# Designing a minibinder against a bacterial DUF3240 domain-containing protein

Target sequence: MNTEMNAPHDEQGAEWIRLNLVFPPALEDAVTGTLMTDITLPGFTLLHAEGHSSDFTHASIREQVRGRIDRRVLWVVIERERVDSLLAALRQRIASNDVRWWMEPVMAMGRLV

Starting binder sequence: GVEKLAPGLYRAENVRVRSRRTGRILRASAIFFLDEDGGLDEILLMYNVDDEEDAELLRRAVRAIARELVREVQEELAQ

Backbone model:
């Protein structure tokens, strides 16, 4: 019922964002494990996607033959102020440069009922 | 249309083509990662089409969008 503003109505004025992570299937357990263990979240969405790249250095042999790379995409909605700590937690478990990320503002959200 | 999300990061959310097999509209979304020179680094393609011929139509459409995007970005960088 609350007025759904650009930022949540709390003492901090924190805003919410959708964090997007893109990574190879081999990193799925590390990424999801970090989200489940280090930070309490309302949940995340995991999607499968097809990567088309000019650089196959880290691709599996099957991907190299096929010319396409399997990717995982994860969405999680969190407060903007928590992003740095989440990325730090991921960096502690993942030393690879195979994880891309970006964030997008969430203008409003809620449950239907 | 193609939306710029951040420097070097673009999105096409509603790529549509008509299936030659079924006549139905196929849909995909794509994320384009460009390098600092405006070249294409990676396309992330998402669709839920099972037929390989139909999927290839989507891939071709997305690649055509990528080529035009790269051309436009490189022209902007040259200015």
């Amino acid at each position: 019922m609350n007025t759904e503003m650009n930022a949540p109505h709390d003492e901090q004025g924190a805003e919410w964002i959708r964090l997007n992570l893109v990574f190879p299937p081999a990193l799925e357990d590390a990424v999801t494990g970090t989200l489940m263990t280090d930070i309490t979240l309302p949940g995340f969405t995991l999607l499968h996607a097809e990567g088309h790249s000019s650089d196959f250095t880290h691709a599996s042999i099957r991907e190299q033959v096929r010319g396409r790379i399997d990717r995982r995409v994860l969405w999680v909605v969190i407060e903007r102020e928590r992003v740095d700590s989440l990325l730090a937690a991921l960096r502690q478990r993942i030393a690879s440069n195979d994880v891309r990320w970006w964030m997008e503002p969430v203008m409003a959200m809620g449950r239907l009922v | 249309g193609v939306e710029k999300l951040a420097p070097g990061l673009y999105r096409a959310e509603n790529v549509r083509v008509r299936s030659r097999r079924t006549g139905r509209i196929l849909r995909a979304s794509a994320i384009f990662f460009l390098d600092e020179d405006g070249g294409l680094d990676e396309i992330l393609l998402m669709y839920n089409v099972d037929d390989e011929e139909d999927a290839e139509l989507l891939r071709r459409a997305v690649r055509a969008i990528a080529r035009e995007l790269v051309r436009e970005v490189q022209e902007e960088l040259a200015q």

All structures and binding effects described here are computed predictions; none has been measured.

## Round 1: L to A at position 9, I to V at 31, E to Y at 42

The binder's L9 and I31 rest against target W102, while its E42 forms salt bridges with target R71 and R100. After these substitutions, the binder is predicted to hold the target more loosely than the starting design does.

A9 loses W102, although V31 keeps it. Y42 touches target G51 and R100 and hydrogen-bonds to R71, but carries no charge. Reduced packing and lost salt bridges could both contribute. Weaker variants are discarded, so the parent sequence, meaning the best design so far, is unchanged.

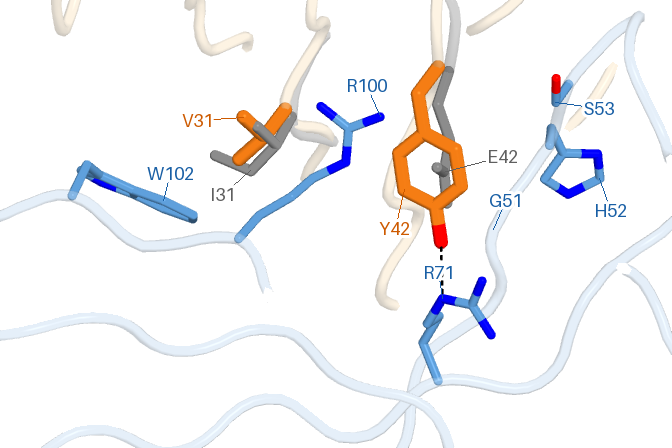
E to Y at position 42 and I to V at 31 (old side chains gray, new orange), with target R71, R100 and W102 (blue). The close-ups each come from a single predicted structure, whose polar contacts are dashed; the discussion ignores those that don't recur across predictions.

## Round 2: I to M at position 31, E to D at 42

Binder I31 touches target W102, and binder E42 pairs with target R71 and R100. For this variant, we'd expect weaker binding than the parent sequence's.

M31 and D42 keep those partners. Elsewhere, binder L5 leaves W102, while binder L40 and R67 gain target F56. These contacts offer no clear explanation.

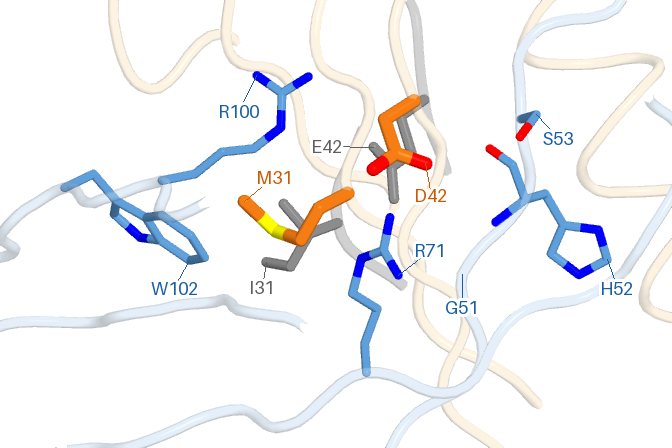
E to D at position 42 and I to M at 31, with target R71, R100 and W102.

## Round 3: D to S at position 41, E to D at 42

Both binder acids pair with target R100, and E42 also reaches target R71. The predicted effect on binding is unfavorable.

S41 offers R100 only a hydrogen bond, D42 loses R71, and binder R63 loses its hydrogen bond to target H52. Poorer charge pairing with the arginines is a likely cause.

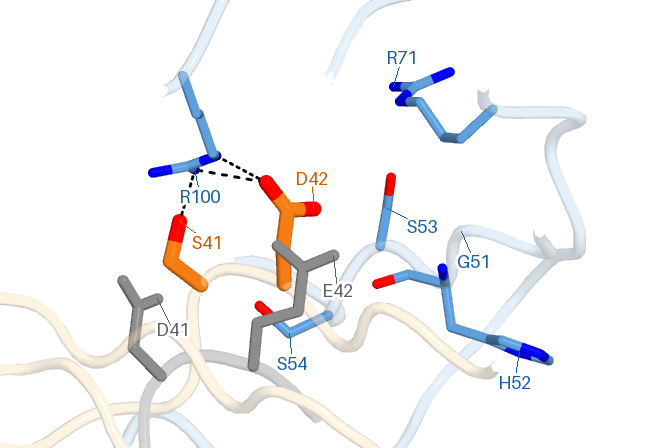
D to S at position 41 and E to D at 42, with target R71 and R100.

## Round 4: I to V at position 31, L to R at 44, R to H at 59

Binder I31 touches target W102, and binder L44 sits among target V22, A49, R71 and V73. From the binder's helix, R59 pairs with target E50 and lies against H52 and R68. In a word, the prediction is worse, and by a wide margin.

The complex cannot be modelled reliably. One plausible cause is that R44 puts a positive charge into a largely nonpolar site beside R71.

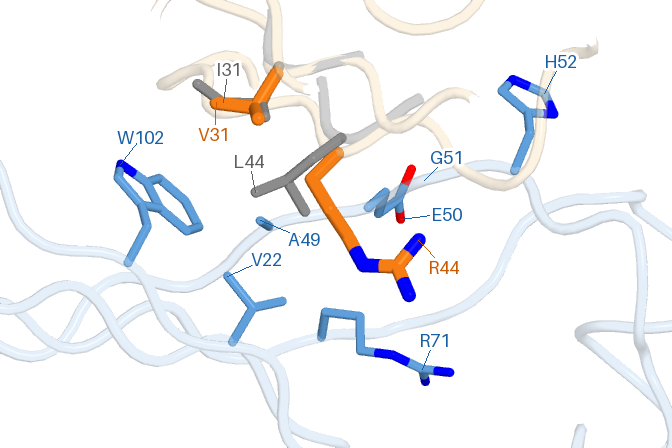
L to R at position 44 and I to V at 31, with target V22, A49, R71 and W102.

## Round 5: I to M at position 31, L to E at 45

Binder I31 contacts target W102. Binder L45 lies against target E50, their backbones hydrogen-bonded strand to strand. Once these substitutions are introduced, the modelled interaction weakens.

E45 keeps the backbone bond and adds a hydrogen bond to target H52, but its charge probably repels nearby E50. M31 may also contribute: it keeps W102, but binder L5 again loses that contact.

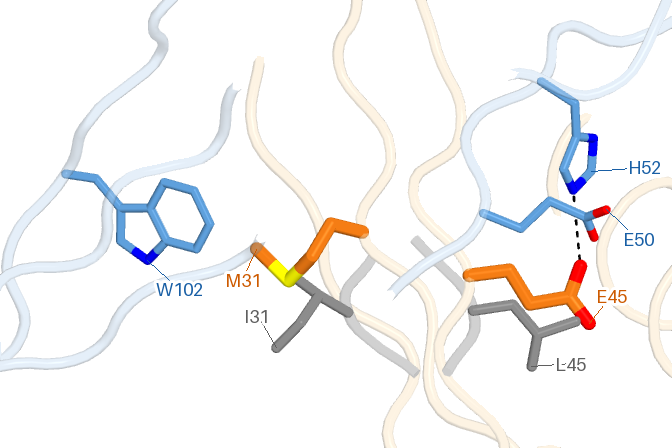
L to E at position 45 and I to M at 31, with target E50, H52 and W102.

## Round 6: M to F at position 46, N to D at 48

Binder M46 touches target A49, while N48, in a binder loop, has no lasting contact. These substitutions are expected to improve binding, and both are carried forward.

F46 covers target A49 and V73, which binder L44 gives up, and D48 stays off the target. The broad ring may suit this nonpolar patch better than methionine, although its effect cannot be separated from D48's.

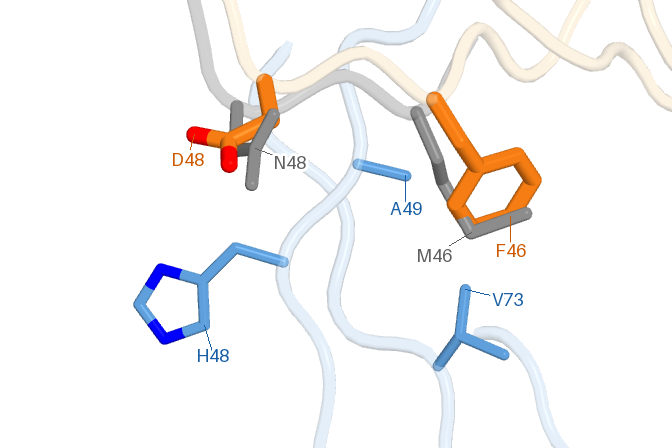
M to F at position 46 and N to D at 48, with target H48, A49 and V73.

## Round 7: R to E at position 24, R to H at 63

Binder R24 has no stable partner on the target, and R63, on the binder's helix, now only grazes target H52. After these substitutions, the binder is predicted to hold on more tightly than the parent sequence does. Both are kept.

H63 lies against H52 and hydrogen-bonds to it, and binder D41 gains a backbone hydrogen bond to target S54. The compact ring plausibly fits better than a flexible arginine. E24 makes no lasting contact, but its charge could help indirectly.

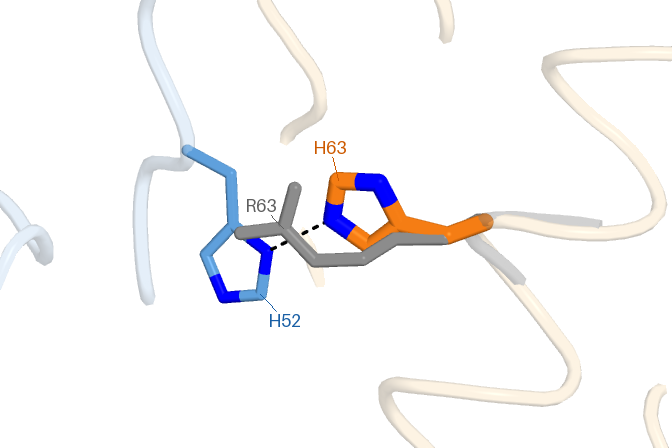
R to H at position 63, with target H52.

## Round 8: I to L at position 31, L to I at 45

Binder I31 meets target W102, and binder L45 meets target E50 through packing and a backbone bond. We'd expect this variant to bind more weakly than the parent sequence.

L31 keeps W102. I45 keeps the backbone bond but shifts its packing to target H52, and binder L5 loses a contact with target E104. Since the swapped residues are isomers, side-chain shape probably matters at one position or both.

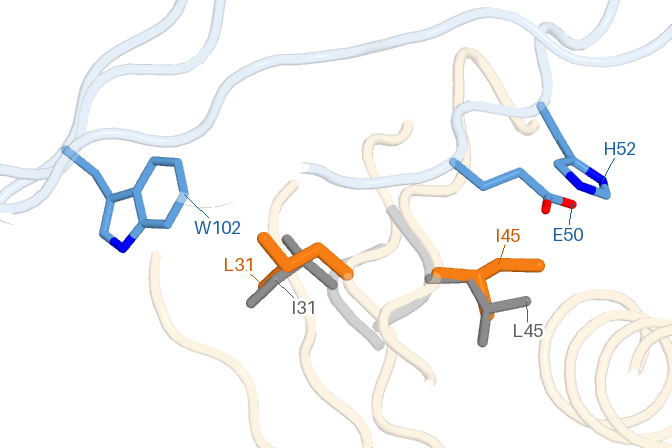
L to I at position 45 and I to L at 31, with target E50, H52 and W102.

## Round 9: L to W at position 9, L to T at 45, E to W at 52

Binder L9 and L45 contact target W102 and E50 respectively, while binder E52 just brushes target R68. The predicted effect is strongly unfavorable.

No dependable bound structure emerges. A bulky W9 might crowd W102, but there are no contacts to confirm this.

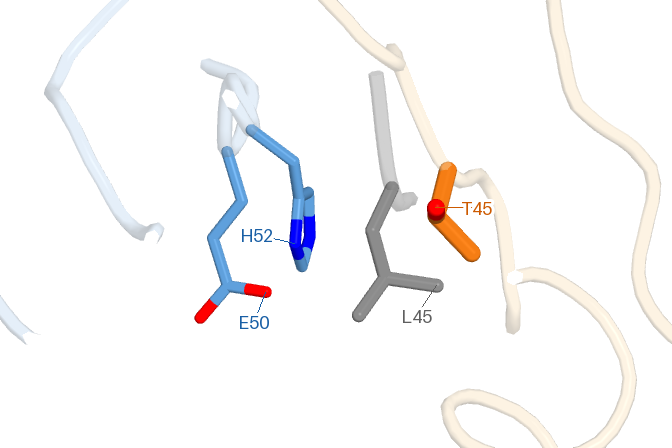
L to T at position 45, with target E50 and H52.

## Round 10: L to V at position 5, L to V at 9, A to D at 12

On the binder's first two strands, L5 touches target W102 and E104, L9 touches W102, and A12 has no persistent contact. In a word, the prediction is better, and all three substitutions join the parent sequence.

V5 keeps only E104, V9 keeps W102, and D12 stays off the target. Binder A6 now reaches W102, and binder F46 reaches target L47, although D41's bond to target S54 and L45's packing against target E50 disappear. The smaller valines may let the binder settle more comfortably around W102, but no substitution is tested alone.

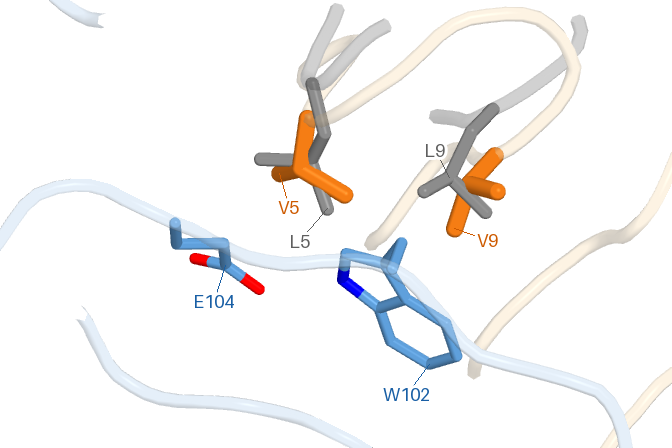
L to V at positions 5 and 9, with target W102 and E104.

## Round 11: I to H at position 31, F to Q at 33, D to P at 41

Binder I31 and F33 lie against target W102. F33 also touches target R100, the salt-bridge partner of binder D41. After these substitutions, the binder is predicted to hold on far more loosely than the parent sequence does.

Its placement becomes uncertain. Polar residues probably suit the tryptophan poorly, while proline removes a charge and may distort the strand.

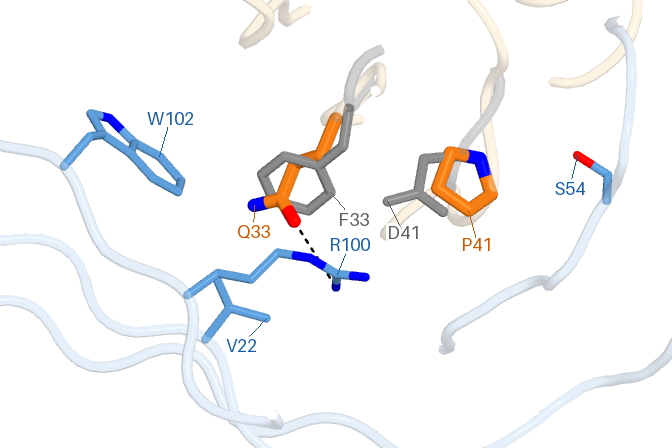
D to P at position 41 and F to Q at 33, with target R100 and W102.

## Round 12: V to L at position 5, F to L at 33, L to D at 57

Binder V5 touches target E104, binder F33 spans target R100 and W102, and binder L57 has no regular target contact. These substitutions are expected to weaken binding greatly.

L5 reaches W102 again, but binder A6 and L33 lose it. L33 keeps R100, which gains backbone hydrogen bonds from binder G8 and L34. Losing the aromatic ring is a likely cost, and D57 might also destabilize the binder's helix.

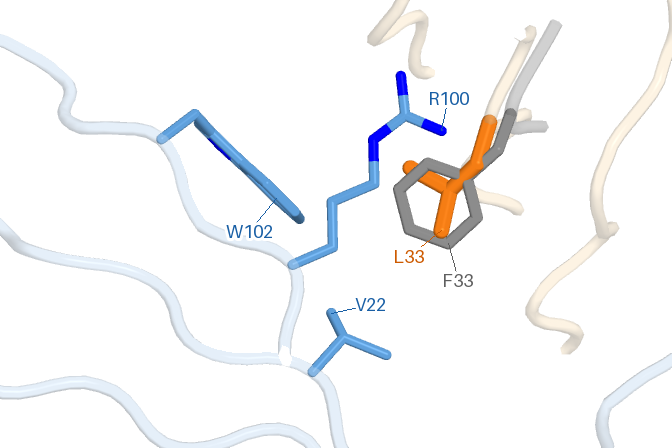
F to L at position 33, with target V22, R100 and W102.

## Round 13: F to G at position 33, L to N at 44, L to R at 45

Binder F33 contacts target R100 and W102, binder L44 contacts target V22 and R71, and binder L45 bonds to target E50's backbone. With these substitutions, the predicted grip is much looser than the parent sequence's.

The binder cannot be placed with confidence. Removing three large nonpolar side chains probably strips away too much packing.

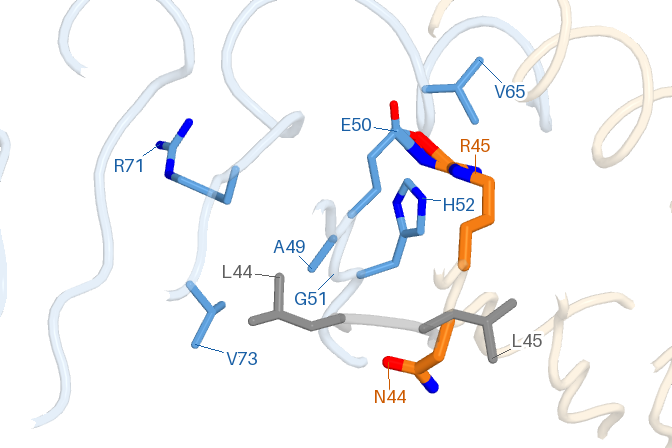
L to R at position 45 and L to N at 44, with target E50, H52, R71 and V73.

## Round 14: F to M at position 33, E to Q at 42

Binder F33 rests on target R100 and W102. Binder E42 touches target S53 and pairs with R71 and R100. For this variant, we'd expect far weaker binding than the parent sequence's.

M33 touches target V22 and R100 but misses W102, and Q42 makes only a hydrogen bond to R71. Similar bulk apparently cannot replace the ring, the charge or both.

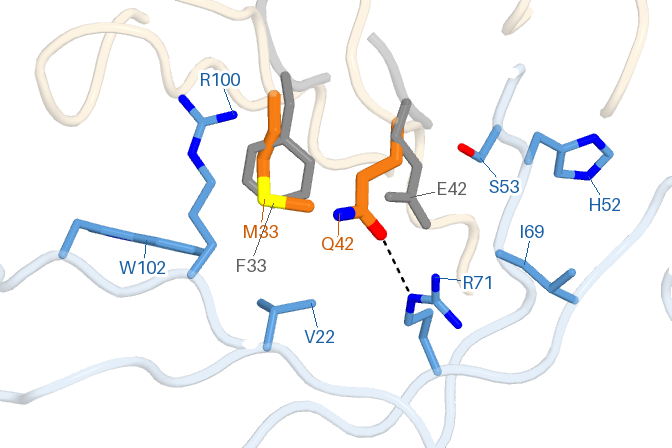
E to Q at position 42 and F to M at 33, with target V22, R71, R100 and W102.

## Round 15: F to D at position 33, L to V at 40, R to L at 67

Binder F33 meets target R100 and W102, and L40, in a binder loop, lies against target F56 and T57. Binder R67 has no lasting contact. The computed effect is highly unfavorable.

D33 forms a salt bridge with R100 but loses W102, V40 merely skims target S54, and L67 stays off the target. The lost packing seems to outweigh the new charge pair.

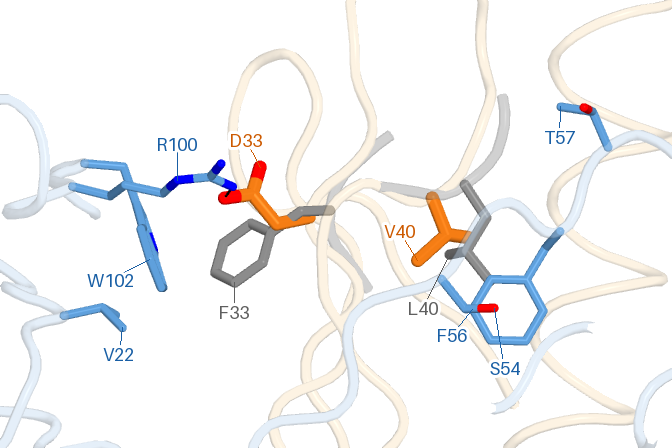
F to D at position 33 and L to V at 40, with target F56, T57, R100 and W102.

## Round 16: F to R at position 33, R to L at 67

Binder F33 again starts against target R100 and W102, with binder R67 unengaged. Summed up in a word, the prediction is worse.

R33 loses W102 and lies against the like-charged R100, while L67 adds no contact. The penalty is smaller than in round 15, where L40 also changes, so charge alone does not explain these results. The lost W102 contact is a more consistent explanation.

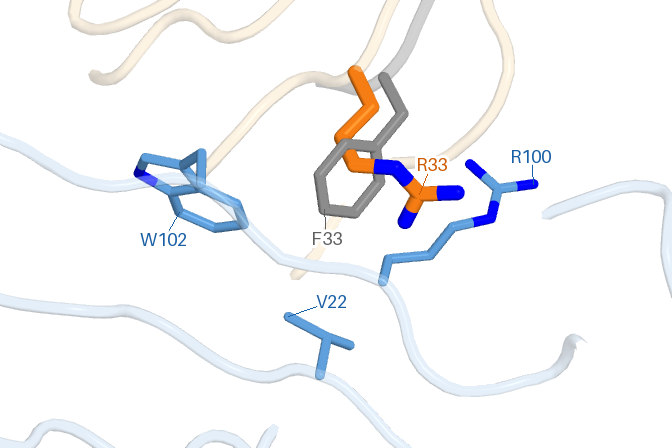
F to R at position 33, with target V22, R100 and W102.

## Round 17: L to Y at position 40, L to G at 44

Binder L40 contacts target F56 and T57, and binder L44 contacts target V22 and R71. Once these substitutions are introduced, the predicted interaction weakens sharply.

Y40 moves to target S54 and hydrogen-bonds to target H52's backbone, while G44 hardly reaches target E50. Glycine probably leaves a gap and loosens the strand, though Y40 may share responsibility.

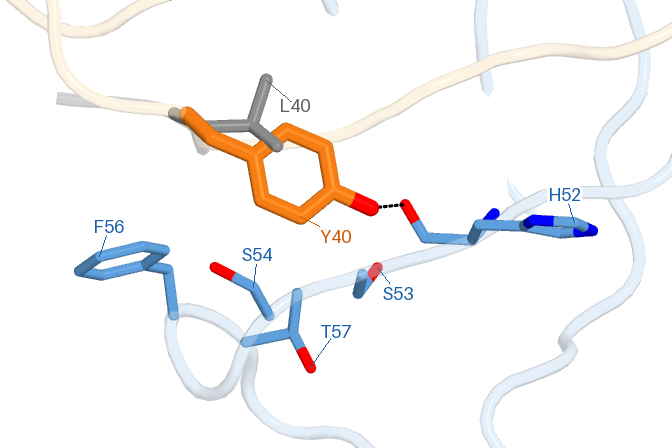
L to Y at position 40, with target H52, S54, F56 and T57.

## The final design

The best design combines the substitutions of rounds 6, 7 and 10. It is predicted to bind far better than the starting design, with a confidently modelled interface.

Final binder sequence: GVEKVAPGVYRDENVRVRSRRTGEILRASAIFFLDEDGGLDEILLFYDVDDEEDAELLRRAVHAIARELVREVQEELAQ

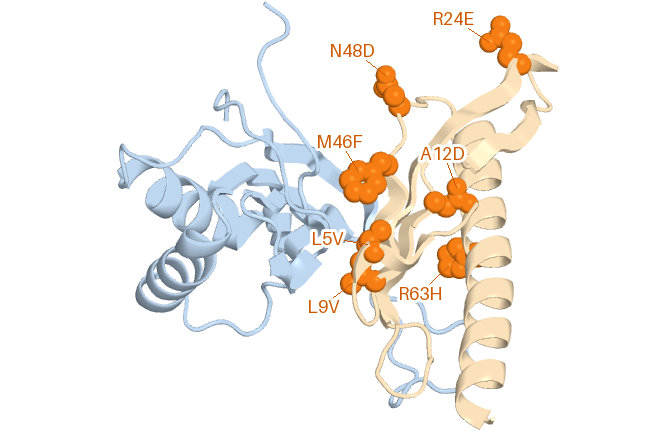
The final complex, with the target pale blue, the binder pale orange and side chains that differ from the start as orange spheres.

## What this target wants from a binder

The predictions favor a binder strand whose backbone, at positions 43 and 45, pairs with target H52 and E50. Along it, they favor acidic D41 for target R100 and E42 for target R71 and R100. Nonpolar L44 suits target V22 and R71, and aromatic F46 suits target L47, A49 and V73.

Around target W102, the favored binder surface is nonpolar, with small A6 and V9 beside I31 and aromatic F33. Binder V5 touches target E104, binder L40 covers target F56 and T57, and binder H63 meets target H52 and F56.

The predictions argue against replacing F33, shortening or neutralizing E42, putting glycine or polar residues at binder position 44, or placing an acid at binder position 45 beside target E50. Because every round combines substitutions, each single-position preference remains an inference.